# Side-chain swaps in a nanobody against a stress-response A/B barrel protein

The target was a bacterial stress-response A/B barrel domain-containing protein.

Target sequence: MIKHIVAWKLKEENKKENALKIKVALEDLKDFIPEIKHIEVGINLNNTSAAMDVVLYSEFDNMNDLNSYQVNPHHVKTSNFVKSVVTERKVVDYEV

Starting nanobody, numbered sequentially along the chain: EVQLVESGGGVVQPGGSLRLSCAASGFPVSRAYLYWYRQAAGIERELIASITSHGKISYVDSVKGRFTISRDNSENTMYLQMNSLRAEDTGLYYCAAVRRVTMDIVTFYWGQGTLVTVSS

The two are predicted to dock like this:
């Protein structure tokens, strides 16, 4: 089982609305991308200096499935929207 | 055209109840993430309750146990049942929807708001 975790800081313009758009856009991918075993987007509650704004938690059977997800056309289009509204992206991929 | 129309606001005494409605047109509520926001005077709009297209419900702590969000797909309407109302619940209540319009486009829609006043 591969865990794919991504955190973003958002641009200040329309930040709260864009966080909700990211949540719908990414969680909706489960309907189109069969490799996704679990997907969840969280929006940060606690504003500290180290805080990110939005987090993706997702699960895949293996790295090949994660790679297939990342190049899937639905993911690519969603990623382009996310890139347009964020200032920072951090990623952790790990196996359990 | 997409529209969200809130209704059910009014004046109520502390401890009272109100039921807000959000009638949607131009899309099925079953295919959207739906939200209730409130805005007190001098404060930014705050998210208070949500229901996803898959039926997952969330509340902020200040309303949890007192407010209930629900959705009626046959009436294309979202509701907010507000019980045990307090003076601090006074404000404009907005419904909102976020939905995928095309593969490339996810959009956010607002209603016009309905006023709730909790006052003795």

All structures and effects on binding were computed from predictions of the interface, and none was measured.

## R100S

In the starting design, the first template, R100 of CDR3 formed a salt bridge with target D28 and a hydrogen bond to the backbone of target A25. Swapped into the template, R100S impaired predicted binding. The variant could not be placed reliably, suggesting that this version of the binder relied on the arginine as an anchor.

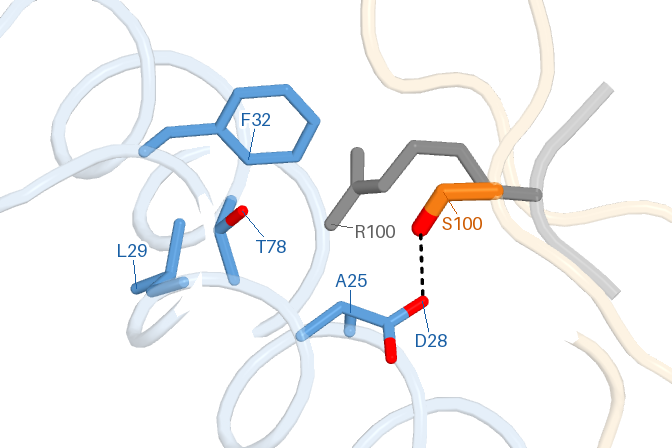
R100S is shown near target A25, D28, L29, F32 and T78, with the old side chain gray, the new one orange and target residues blue. The close-ups each come from a single predicted structure, whose polar contacts are dashed; the text goes by what most predictions agree on, which may be fewer bonds.

## Y35P/D104N

Binder Y35 in CDR1 lay against target L20, while D104 in CDR3 formed a salt bridge with target K77. Introduced together, Y35P/D104N compromised predicted affinity. No dependable pose emerged. Proline may have distorted the backbone, and asparagine lacks the charge, but their effects were not separated.

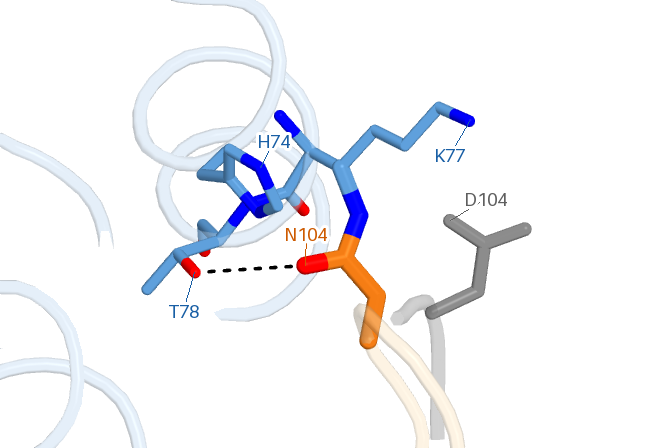
D104N is shown with target H74, K77 and T78.

## F108M

Binder F108 in CDR3 rested on target E17 and L20. Under F108M, computed affinity rose sharply, and the variant became the template. Methionine touched the same residues, so the contacts alone did not explain the gain; its flexible chain may have fitted the helix better than a rigid ring.

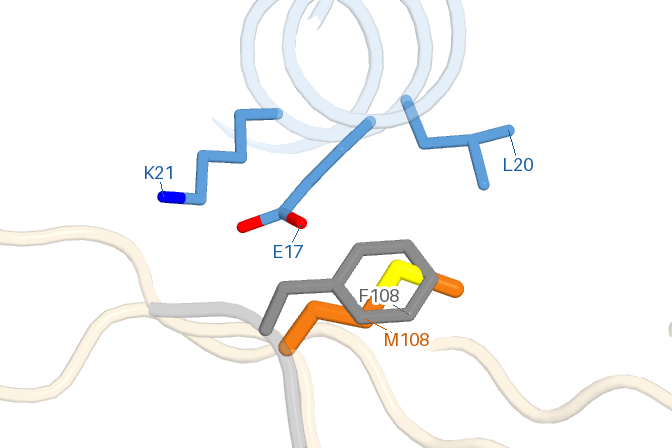
F108M is shown with target E17, L20 and K21.

## S53R/V98I

Binder S53 in CDR2 had no stable partner, whereas V98 in CDR3 sat against target L20, K21 and V24. Applied to the template, S53R/V98I weakened modelled binding. R53 formed salt bridges with target D28 and D31, but I98 lost target K21 and binder M108 lost target L20. Either larger side chain may have disturbed the packing.

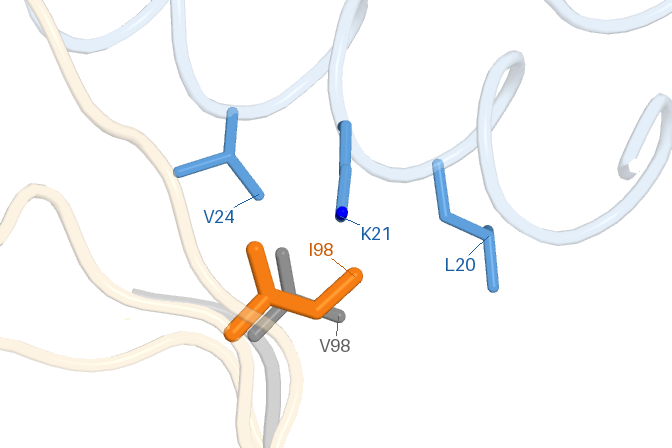
V98I is shown with target L20, K21 and V24.

## Y33Q/S53L

Binder Y33 in CDR1 covered target K23, V24 and E27 and hydrogen-bonded to E27, while S53 made no lasting contact. Y33Q/S53L gave a severely compromised predicted affinity. The binding geometry became uncertain, plausibly through loss of the ring, although the leucine may have contributed.

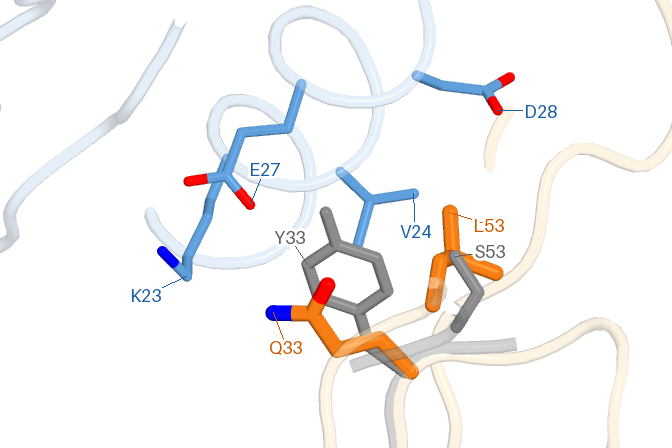
Y33Q/S53L is shown with target K23, V24, E27 and D28.

## Y35N

This swap changed only binder Y35, the partner of target L20. Under Y35N, predicted affinity fell steeply. No reliable complex was obtained, and the small, polar asparagine was probably unable to cover the leucine.

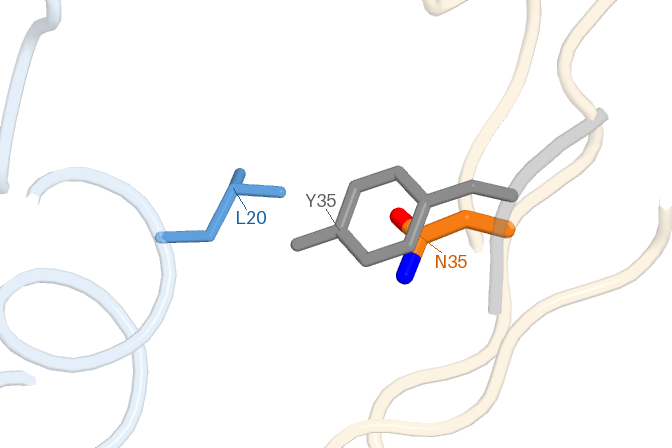
Y35N is shown with target L20.

## D104G/T107A

Binder D104 paired with target K77, and T107, also in CDR3, grazed target K21. Swapped in, D104G/T107A boosted predicted binding, and both changes were carried forward. G104 and A107 only brushed those lysines, while binder R100 gained contact with target F32. The smaller residues may have let the loop settle differently, though neither could be credited alone.

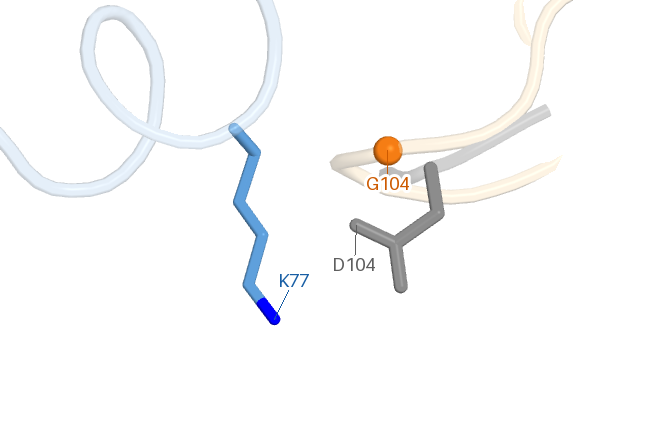
D104G is shown with target K77.

## G104D/M108V

Binder G104 scarcely reached target K77, and M108 lay on target E17 and L20. Introduced into the binder, G104D/M108V lowered computed affinity. The K77 salt bridge returned and binder W110 hydrogen-bonded to E17, but V108 touched target E17 and K21, leaving L20. Binder H54, V98 and R100 lost target D31, K21 and F32, respectively. Valine may have been too short, or aspartate may have constrained the loop.

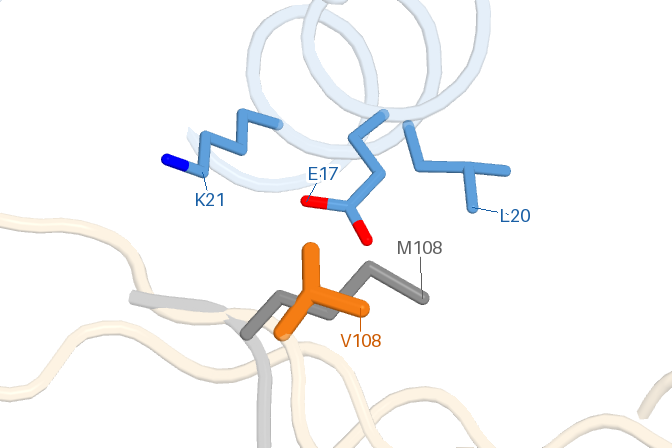
M108V is shown with target E17, L20 and K21.

## Y35H/R100L

Binder Y35 contacted target L20, and R100 engaged target D28 and F32. Under Y35H/R100L, expected affinity dropped greatly. The pose was unresolved. Histidine offers less nonpolar surface and leucine cannot pair with aspartate, so both swaps may have mattered.

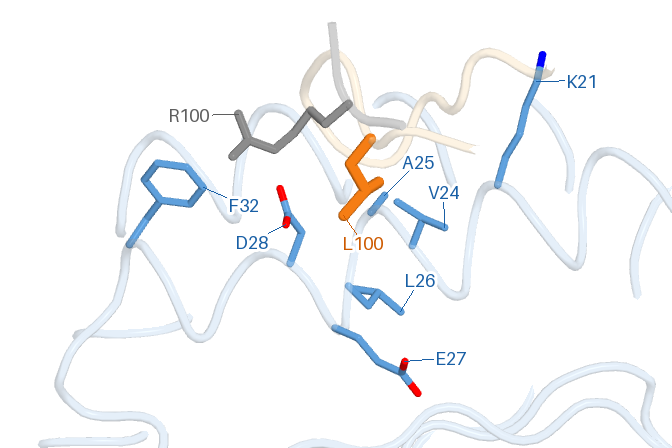
R100L, laid onto the earlier design's pose, is shown with nearby target residues including V24, A25, D28 and F32.

## R100Y

Binder R100 held its salt bridge to target D28 and leaned on target F32. Placed in the template, R100Y strongly impaired predicted binding. Tyrosine lay against target A25 and F32 without bonding to D28, suggesting that packing could not replace the polar link.

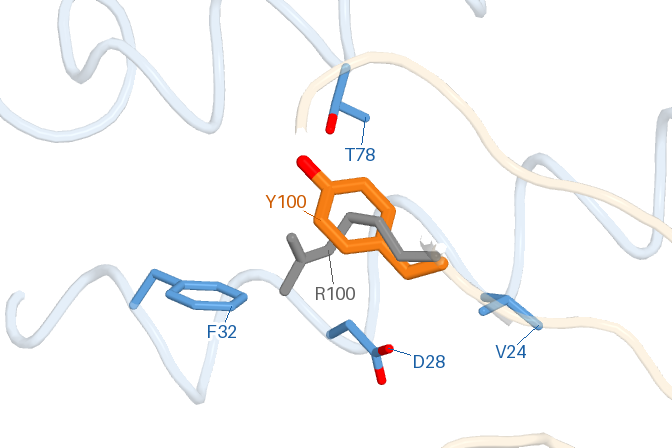
R100Y is shown with target V24, D28, F32 and T78.

## Y35E/G104I

Binder Y35 covered target L20, while G104 skimmed target K77. Y35E/G104I gave a much poorer modelled affinity. The nanobody found no convincing placement. A charge beside leucine was probably unfavorable, and isoleucine may also have restricted CDR3.

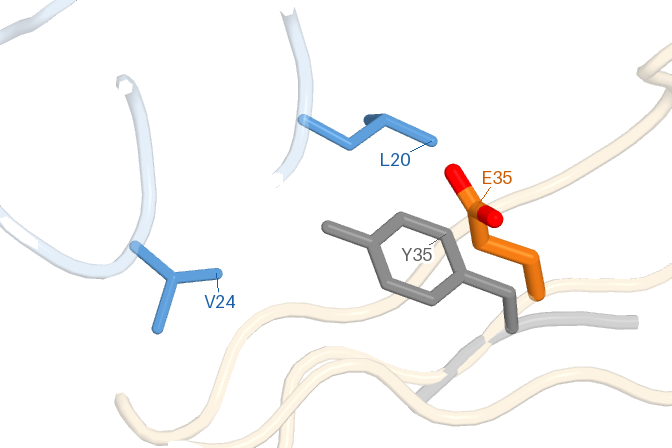
Y35E is shown with target L20 and V24.

## I57T

Binder I57 in CDR2 had no persistent contact with the target. Under I57T, predicted affinity held steady, and the template was retained. Threonine likewise found no partner. The hydrogen bond from binder H54 to target D31 disappeared, apparently at little cost.

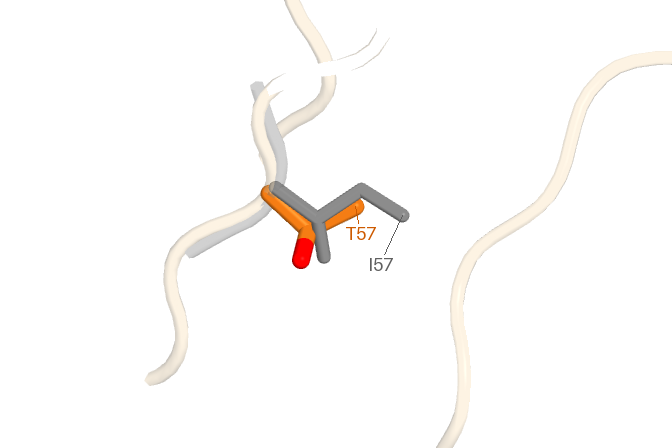
I57T is shown with no target residue near enough to draw.

## K56D/I57T

Neither K56 nor I57 in CDR2 engaged the target consistently. Swapped into the template, K56D/I57T left computed binding about the same and was not kept. Both new residues also lacked steady partners, which probably explained the tolerance. Binder R100 exchanged its contact with target F32 for a hydrogen bond to target T78, and binder H54 again lost target D31.

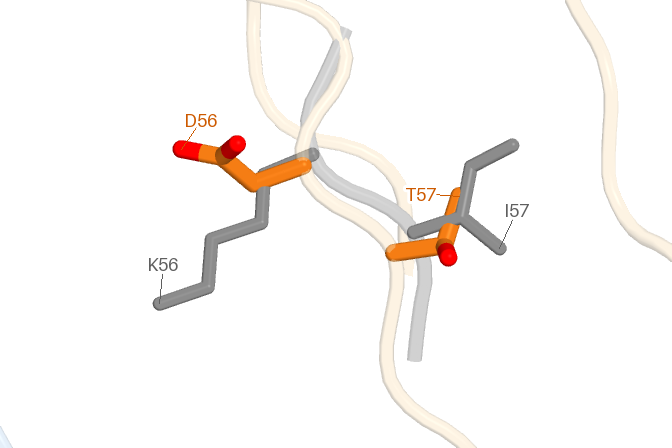
K56D/I57T is shown with no target residue within drawing range.

## R99M/M108Y

Binder R99 in CDR3 lightly touched target V24, and M108 met target E17 and L20. Introduced together, R99M/M108Y greatly reduced predicted affinity. Both positions kept their partners, but binder V98 lost target L20 and K21. The bulky tyrosine may have propped the loop off the helix, although a role for M99 was not excluded.

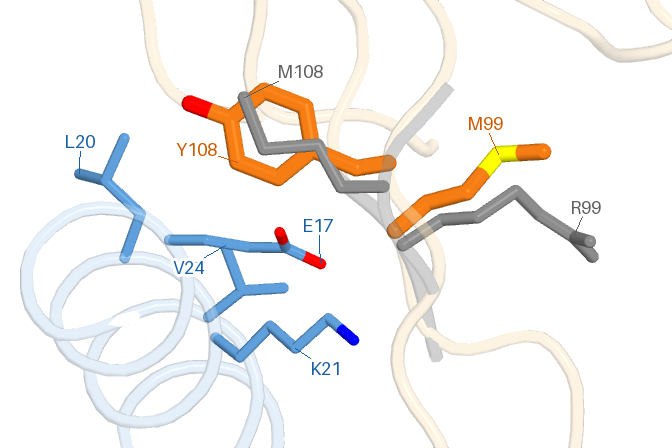
R99M/M108Y is shown with target E17, L20, K21 and V24.

## Y33E

Binder Y33 spanned target K23, V24 and E27, hydrogen-bonding to the last. Under Y33E, modelled affinity fell sharply. No trustworthy pose remained. Glutamate removed the aromatic surface and was probably repelled by target E27.

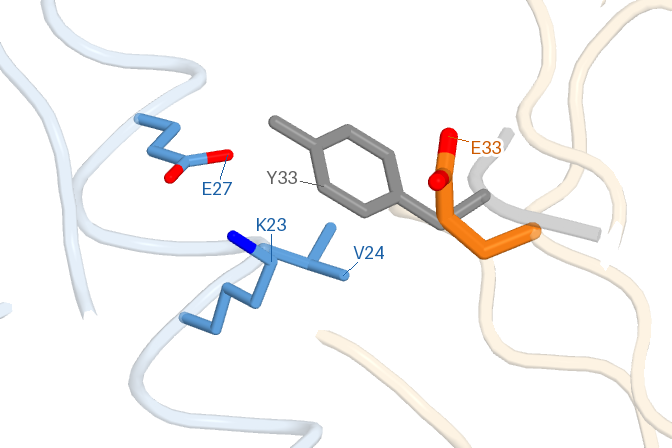
Y33E is shown with target K23, V24 and E27.

## R31Y

Binder R31 in CDR1 lacked a regular partner on the target. Applied to the template, R31Y did not appreciably alter predicted binding and was not adopted. Tyrosine made no stable contact either, consistent with a peripheral position.

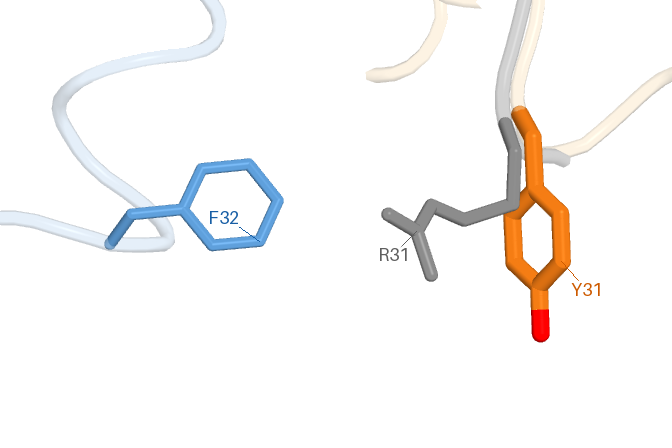
R31Y is shown with target F32.

## H54Y/R100S

Binder H54 in CDR2 hydrogen-bonded to target D31, while R100 engaged target D28 and F32. Introduced into the binder, H54Y/R100S improved predicted affinity, and both swaps were kept. Y54 lay against target E27 and hydrogen-bonded to it, and S100 hydrogen-bonded to D28. Binder framework residue E44 lost its salt bridge to target K16. Since R100S alone had been unfavorable in the starting design, serine probably needed support from Y54, the intervening swaps or both.

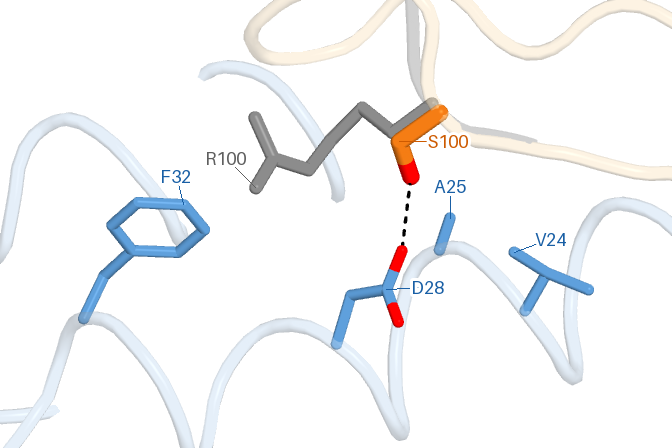
R100S is shown with target V24, A25, D28 and F32.

## F108M/D104G/T107A/H54Y/R100S and the target's preferences

The best design combined these swaps and was predicted to bind far better than the start.

Final sequence: EVQLVESGGGVVQPGGSLRLSCAASGFPVSRAYLYWYRQAAGIERELIASITSYGKISYVDSVKGRFTISRDNSENTMYLQMNSLRAEDTGLYYCAAVRSVTMGIVAMYWGQGTLVTVSS

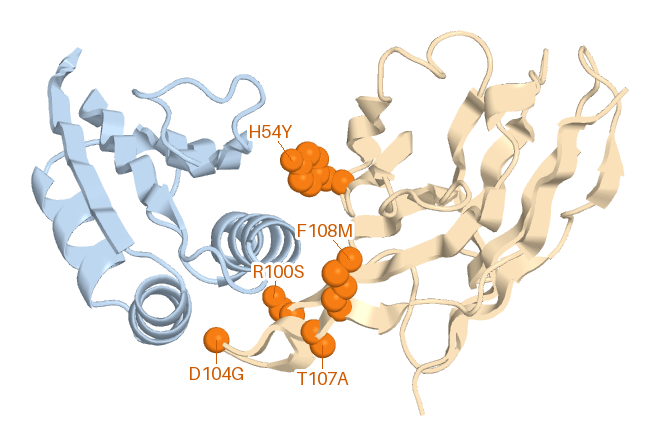
The final complex is shown with the target pale blue, the binder pale orange and side chains differing from the start as orange spheres.

The predictions favored aromatic and nonpolar cover along the target helix from E17 to D28. Binder Y33 lay over target K23, V24 and E27, and Y35 over target L20. Compact valines at binder positions 98 and 106 together covered target L20, K21, V24 and A25, and flexible methionine was preferred at 108. Binder M103, never varied, reached a second helical patch at target P73, H74 and K77.

At the acidic target residues E27 and D28, the predictions favored hydrogen-bond donors: tyrosine at binder position 54 with serine at 100, or otherwise arginine at 100. Glycine at 104 and alanine at 107 were favored as a pair, while binder positions 31, 56 and 57 tolerated the swaps tried.

The predictions argued against replacing binder Y33 or Y35, placing a ring at 100 or 108, and accepting new salt bridges at the expense of packing around target L20 and K21.